# A helical minibinder against a DinB-like protein from Chloroflexota

The most distinctive residue of this site is a tyrosine near the target's N-terminus, an aromatic ring on a helix it shares with glutamates, a leucine and a lysine. The target is a DinB-like domain-containing protein from Chloroflexota, and the binder is an 89-residue minibinder.

Target sequence: MKELLEYREKLIARLGEAAAEFCAACESFADPSTNVEGEWNVHQIAAHTRDGERFVYGARIRRTLSEDNPEFPSFNADHWMAEHYKADEPLASVLGEFSASIAGMCSALKEMPQEGWSRLSRHETLGSGLTLQLWVERSLAHIEEHLQSLKKVGIS

Starting binder sequence: MKFSEEELKEVEKAADEVVKKIKKIFKENGLKNPDKKKVVKIVKKYWDELVKKNPKYSKPFEQFLLEKLGIEQYIVLRFILGNHMYKDV

Structure prediction before any mutation:
């Protein structure tokens, strides 16, 4: 039990750190149109990550806290980007919304009862028994994945 | 929720098998670059069987994994599962 509290505190702390590192990595590119992952440039990665954290993982966390055993649809990132991406949206605005979303998530996680971490959800393709802790872990993994891609290109 | 002693023994037995196999992989490969496909295959086999019986078994299963692996190995395990078992499609 003490180890579980320690793990969860580390998870929240890393989520905040990774988000800050992600924003810094995006801003370190002189040209936001630099290609990073497949067909996506820095600006597109920033928008995708902001939307994923805000509308996918953030929403799953909020609903898992407020609803009993909610079911979540799969998320199609390419389809979402085709419908919602705005090339003229200022990068600073995108990163500001991303930062605010993560800060809100971290605040909510720190304030909630520990039993909240074990609340269950379902996903149309991933199945049942999916805890809120898993969605926090997925949120972090999503940020880390794109941070790693940015670092690989930026370091080159 | 409370589980019978028999339910907890079943969940713990599954966790023991997973931990034994995962610790072997971590020892052989190290923690920096373990065989992620083998790790996922092992966990998914036991996880799917447990949650099919009762989705609420995920909580005690994850607690046993943490207790038996320790926090350092558990962090590595959860990162692998998040990226390769539970990645959204």
């Amino acid at each position: 039990m003490k180890e579980l509290l320690e793990y969860r505190e580390k998870l929240i702390a890393r989520l905040g750190e990774a988000a800050a590192e992600f924003c810094a990595a995006c801003e370190s590119f002189a040209d936001p149109s630099t290609n990073v992952e497949g067909e996506w440039n820095v600006h597109q990665i920033a928008a995708h990550t902001r939307d994923g954290e805000r509308f996918v993982y953030g929403a799953r966390i909020r609903r898992t806290l407020s609803e009993d055993n909610p079911e979540f649809p799969s998320f199609n990132a390419d389809h979402w980007m085709a419908e919602h991406y705005k090339a003229d949206e200022p990068l600073a605005s995108v990163l500001g919304e991303f930062s605010a979303s993560i800060a809100g998530m971290c605040s909510a996680l720190k304030e909630m009862p520990q039993e909240g971490w074990s609340r269950l959800s379902r996903h149309e393709t991933l199945g049942s028994g999916l805890t809120l802790q898993l969605w926090v872990e997925r949120s972090l993994a999503h940020i880390e994945e794109h941070l790693q891609s940015l670092k690989k290109v930026g370091i080159s | 929720m409370k589980f019978s002693e028999e339910e907890l023994k079943e969940v713990e037995k599954a966790a023991d098998e997973v931990v034994k196999k995962i610790k072997k992989i971590f020892k052989e490969n190290g923690l920096k670059n373990p065989d992620k496909k083998k790790v996922v295959k092992i966990v998914k086999k036991y996880w799917d069987e447990l949650v099919k019986k009762n989705p609420k078994y995920s909580k005690p299963f994850e607690q046993f994994l943490l207790e038996k692996l320790g926090i350092e190995q558990y962090i590595v395990l959860r990162f692998i599962l998040g990226n390769h078992m539970y990645k959204d499609v």

The structures and the changes in binding described here are all computed rather than measured.

That tyrosine is Tyr7, and in the starting design the binder's fourth helix lies against it. The third helix reaches from the target's Glu3 and Leu4 to Ser118 and a loop bearing Leu120, Ser128 and Gly129. The binder's C-terminal tail meets a charged patch formed by the target's Arg60, Arg138 and Glu145. Each variant makes one substitution in the parent, meaning the best design so far, and is compared with it.

## The tail and the charged patch

Lys87→Asp versus the parent, in predicted binding: advantage to the parent. The lysine sits in the binder's tail, where it lies along the target's Arg138 and forms a salt bridge with Glu145. Aspartate only grazes Arg138, and the bridge is gone. The rest of the tail also rearranges: Asp88 gives up its salt bridge to the target's Arg60 and its hydrogen bond to His123, while Val89 takes up contacts with those residues. Farther off, the binder's Val51 meets the target's Gly129. The likely trouble is that a short acid cannot replace a long, positive partner for Glu145.

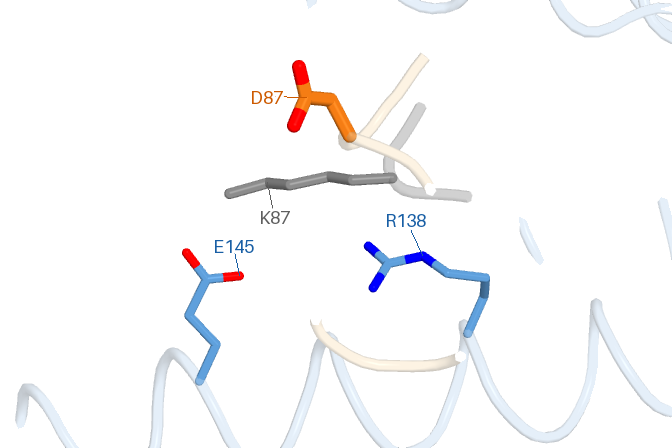
Lys87→Asp, with the old side chain in gray, the new one in orange and the target's Arg138 and Glu145 in blue. Dashes in these pictures mark polar contacts in a single prediction; some don't hold up in repeat predictions, and the text doesn't count them.

Relative to the parent, Lys87→Tyr makes the predicted interaction weaker. Tyrosine has more reach than aspartate, but it only brushes the target's Leu126, Arg138 and Glu145, and the binder's Asp88 again loses its hydrogen bond to His123. Since an acid and a neutral ring both fall short, I infer that what they lack is the charge pairing with Glu145. Lys87 stays.

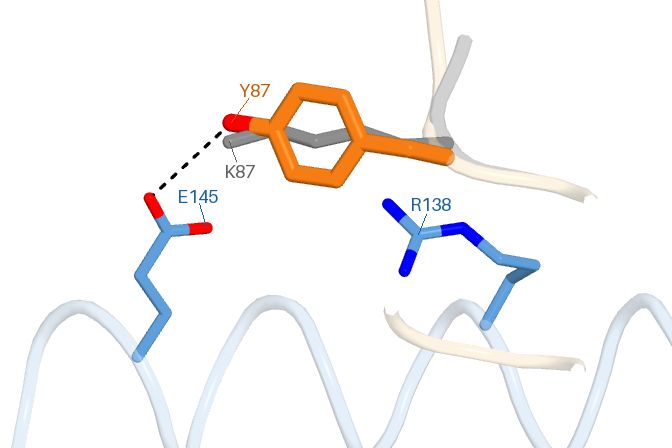
Lys87→Tyr, shown with the target's Arg138 and Glu145.

## Along the target's N-terminal helix

With Glu67→Trp, the binder is predicted to underperform the parent by a wide margin. Glu67, on the third helix, is at the fringe of the interface and makes only glancing contact with the target's Glu3. Tryptophan rests against the target's Met1 instead. Removing an acid from beside another acid and adding a nonpolar contact looks reasonable, so the contacts do not explain the loss. The bulky indole may be hard to accommodate here, and the glutamate is kept.

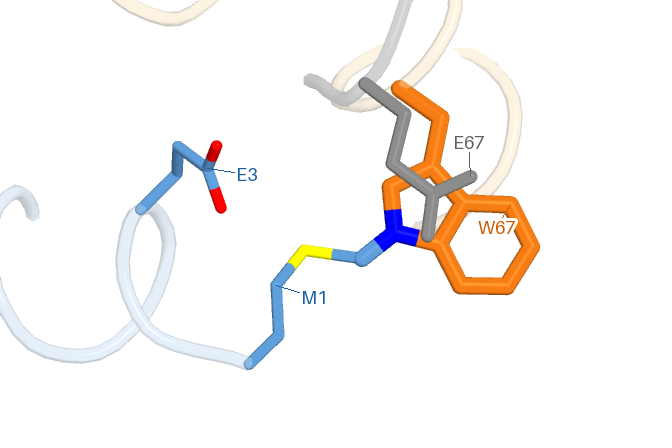
Glu67→Trp, shown with the target's Met1 and Glu3.

Ile75→Thr against the parent: the computed advantage goes to the variant. This fourth-helix position leans on the target's Tyr7 both before and after, so the contacts offer no clear reason. Threonine retains the β-branched shape of isoleucine while being smaller and more polar, which may suit a ring that has charged neighbours such as the target's Lys10. Thr75 is carried forward in the new parent.

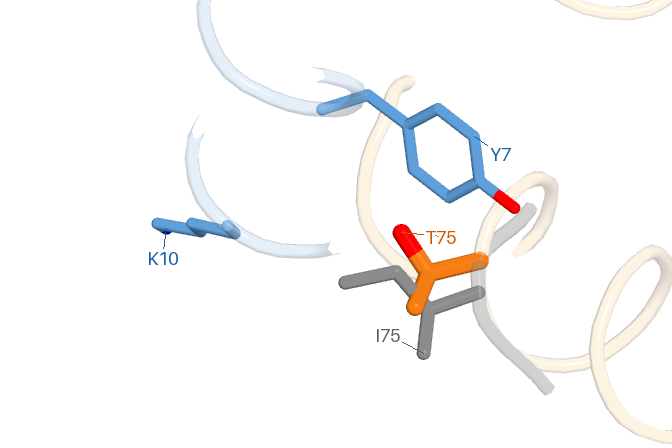
Ile75→Thr, shown with the target's Tyr7 and Lys10.

Relative to this parent, Ile71→Asp makes the modelled interaction far weaker. Ile71, at the beginning of the fourth helix, sits against the target's Glu3 and Tyr7. With aspartate there, the binder cannot be placed reliably on the target, so there are no new contacts to interpret. My reading is that a carboxylate is poorly tolerated so near the target's Glu3 and Glu6, where it would face repulsion and might also have to shed water. The parent keeps Ile71.

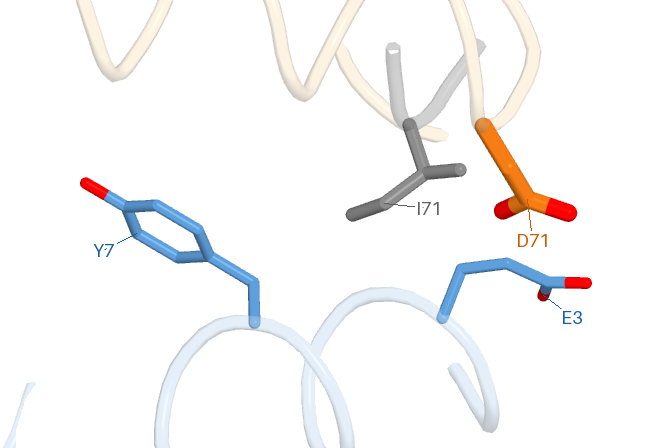
Ile71→Asp, shown with the target's Glu3 and Tyr7.

## Facing the target's Glu137 and Arg138

With Gly82→Val, the binder is predicted to outperform the parent. Glycine, toward the far end of the fourth helix, scarcely reaches the target's Arg138 and Ala141. Valine settles against Glu137 and Arg138, and its backbone hydrogen-bonds to the arginine. Both target residues have aliphatic stems beneath their charged tips, and a compact hydrophobic group plausibly covers that surface well.

The effects spread to the tail, where the binder's Asp88 gains a hydrogen bond to the target's Tyr57 and a salt bridge with Arg138, while losing its hydrogen bond to His123. The binder's Arg78 and Tyr86 also lose their close packing with Glu137 and Arg138, respectively. Some of the benefit may therefore come from the resettled tail. Val82 joins Thr75 in the parent.

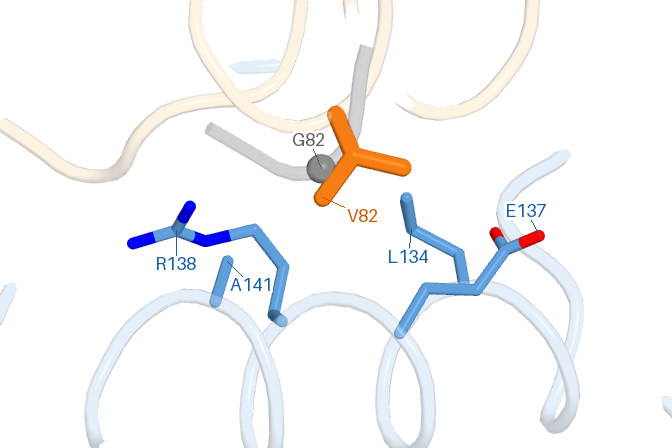
Gly82→Val, shown with the target's Leu134, Glu137, Arg138 and Ala141.

Val82→Leu versus the parent, in expected binding: advantage to the parent. Leucine preserves both the contact with the target's Glu137 and Arg138 and the backbone hydrogen bond. The losses appear farther back along the binder's helix, where Tyr74 drops its hydrogen bond to the target's Gln133, and Thr75 and Arg78 come away from Tyr7. This suggests that the longer side chain props the helix off the surface. Of the residues tried here, valine seems the best size, and it stays.

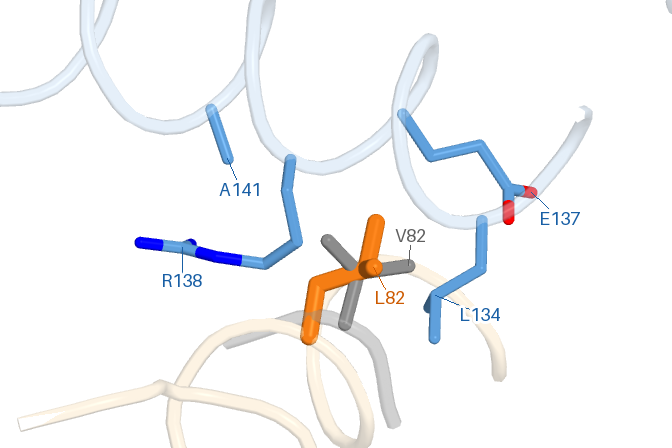
Val82→Leu, shown with the target's Leu134, Glu137, Arg138 and Ala141.

## The target loop from Leu120 to Gly129

Relative to the parent, Lys56→Glu makes the predicted interaction neither stronger nor weaker. On the binder's third helix, either side chain lies against the target's Leu120. When a charge reversal matters so little, the contact probably uses the carbons near the backbone and leaves the tip in solvent. Lys56 is retained.

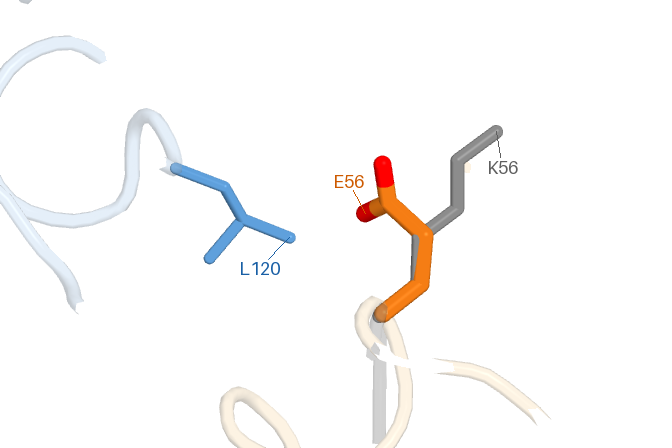
Lys56→Glu, shown with the target's Leu120.

With Ser58→Asp, the binder falls far below the parent in computed binding. Ser58, also on the third helix, fits closely against the target's Gly129 and hydrogen-bonds to its backbone. Aspartate makes no lasting contact with the target. The surrounding patch loosens too: the binder's Trp47 leaves Gly129, and Val51 and Pro55 leave Ser128. A new contact between the binder's Ile71 and the target's Lys10 does not compensate. A small hydroxyl can approach a main chain closely, and a larger, charged group probably cannot take its place. Ser58 stays.

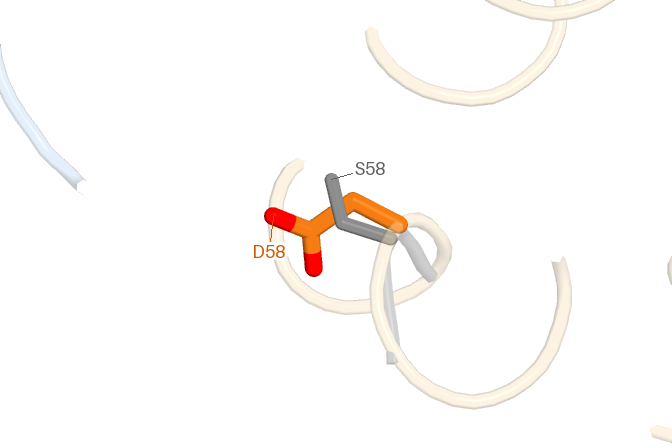
Ser58→Asp, with the parent binder laid onto the variant's pose.

Trp47→Phe against the parent: a predicted tie. From the binder's second helix, either ring touches the target's Gly129. A glycine leaves the backbone exposed to a flat aromatic face, and the smaller ring apparently covers enough of it. The parent keeps Trp47.

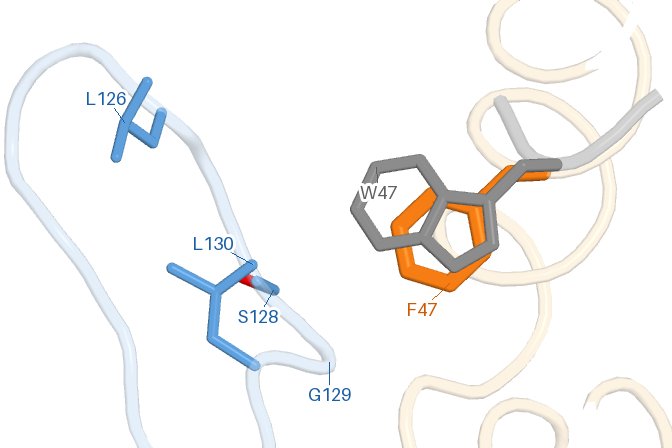
Trp47→Phe, shown with the target's Leu126, Ser128, Gly129 and Leu130.

## The binder's third and fourth helices and their connecting loop

Relative to the parent, Gly70→Leu makes the modelled interaction much weaker. Gly70 lies in the loop just ahead of the fourth helix and has no persistent contact with the target, yet the leucine variant yields no trustworthy bound arrangement. Lost contacts at this position cannot account for that. Glycine may allow a backbone turn that leucine would strain, or the added side chain may crowd the target's N-terminal helix. The glycine is kept.

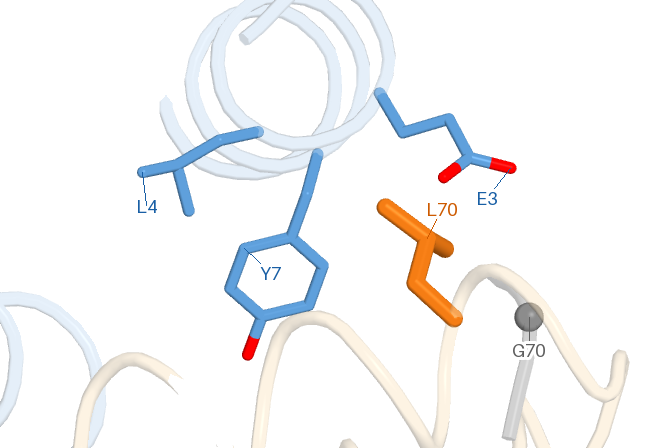
Gly70→Leu, with the variant laid onto the parent's pose beside the target's Glu3, Leu4 and Tyr7.

With Lys56→Val, the binder is expected to perform like the parent. Valine meets the target's Leu120, as lysine and glutamate do. Positive, negative and nonpolar side chains thus behave alike, which fits a contact that needs only a little hydrocarbon. The parent is unchanged.

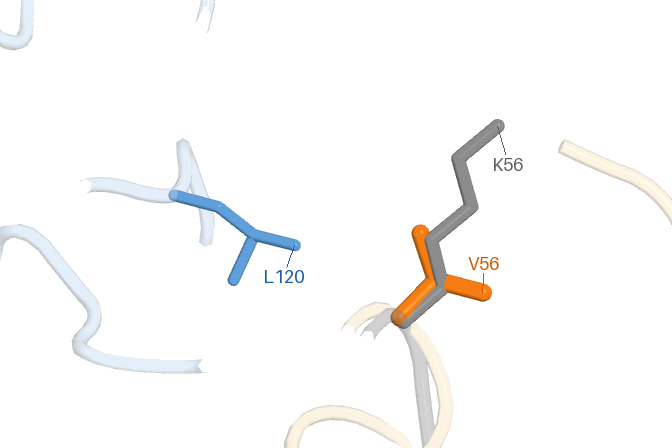
Lys56→Val, shown with the target's Leu120.

Lys59→Val versus the parent, in predicted binding: advantage to the variant. Both side chains reach from the third helix to the target's Ser118. Elsewhere, the binder's Gln63 now rests against the target's Leu4, while Tyr74 loses its hydrogen bond to Gln133. A short, uncharged side chain may let the helix seat more favorably, and it has less flexibility to give up on binding. Val59 is carried forward with Thr75 and Val82.

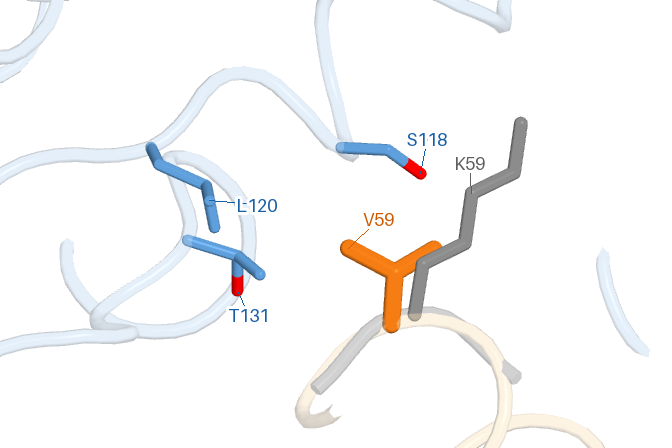
Lys59→Val, shown with the target's Ser118, Leu120 and Thr131.

Relative to the new parent, Ile71→Ala leaves the computed interaction about as strong. In this background, isoleucine touches the target's Glu6 and Tyr7. Alanine maintains neither contact, although the hydrogen bond from the binder's Tyr74 to Gln133 returns and may offset the loss. The bulk of isoleucine seems dispensable, which supports the idea that the problem with aspartate here is its charge. With no gain from the substitution, Ile71 stays.

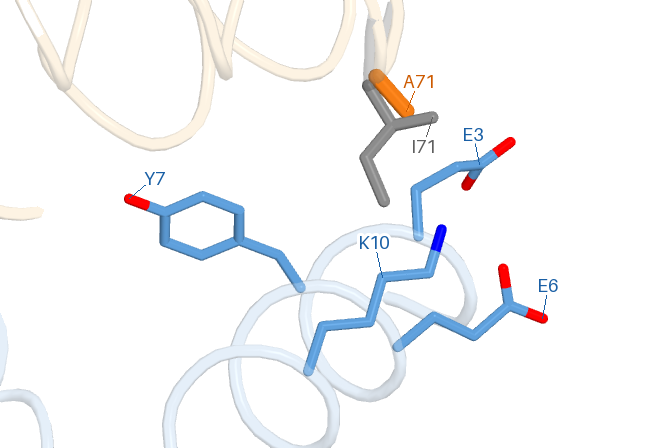
Ile71→Ala, shown with the target's Glu3, Glu6, Tyr7 and Lys10.

With Lys56→Val, now made alongside Val59, the binder is predicted to match the parent. The contact with the target's Leu120 persists. Even with a different neighbour one helical turn away, position 56 appears indifferent to this exchange, and the lysine remains.

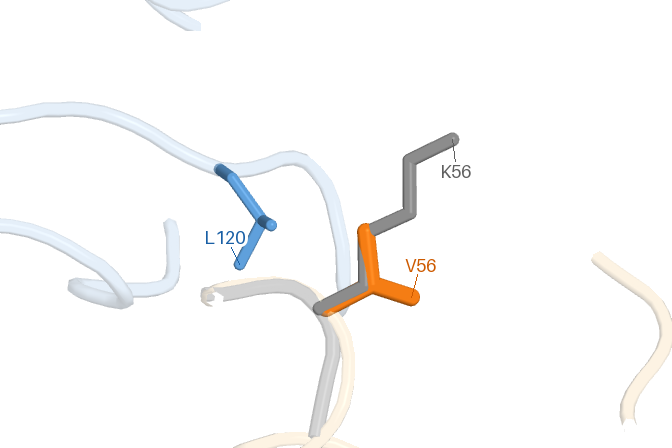
Lys56→Val in the Val59 background, shown with the target's Leu120.

## The interface as a whole

The best design of the series carries Lys59→Val, Ile75→Thr and Gly82→Val. It is predicted to bind far better than the starting design, and its interface is modelled with confidence.

Final binder sequence: MKFSEEELKEVEKAADEVVKKIKKIFKENGLKNPDKKKVVKIVKKYWDELVKKNPKYSVPFEQFLLEKLGIEQYTVLRFILVNHMYKDV

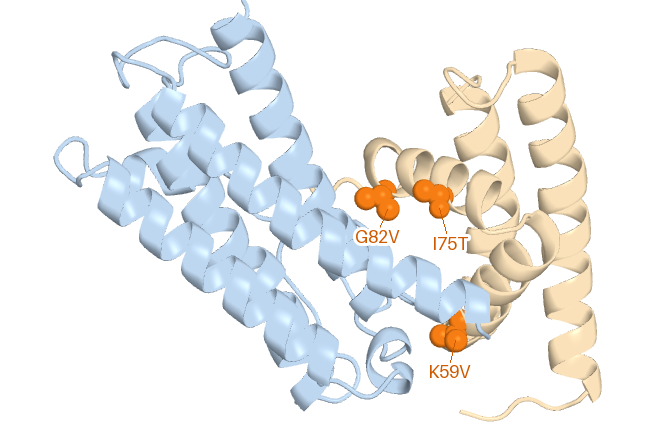
The whole final complex, with the target in pale blue, the binder in pale orange and the side chains that differ from the start as orange spheres.

The predictions favor a binder whose fourth helix lies close to the target. Its Ile71, Tyr74, Thr75 and Arg78 gather around the target's Tyr7, and Arg78 also pairs with Glu137. Compact, β-branched side chains do best among those tried at positions 75 and 82: threonine against Tyr7, and valine against the stems of Glu137 and Arg138. Valine is likewise preferred to lysine at position 59, opposite the target's Ser118.

At the target's loop, the predictions favor a small hydrogen-bonding serine at binder position 58, beside the backbone of Gly129. Either tryptophan or phenylalanine serves at 47, and 56 accepts lysine, glutamate or valine. In the tail, they favor a long, positive side chain at 87 to meet the target's Glu145. The binder's Asp88 pairs with the target's Arg60 and Arg138, Tyr86 covers Leu130 and Leu134, and Leu66 lies against the N-terminus, though none of these positions is varied directly.

The changes to avoid, by the same predictions, are aspartate at binder positions 58 or 71, tryptophan at 67, leucine in place of Gly70 or Val82, and loss of the positive charge at 87.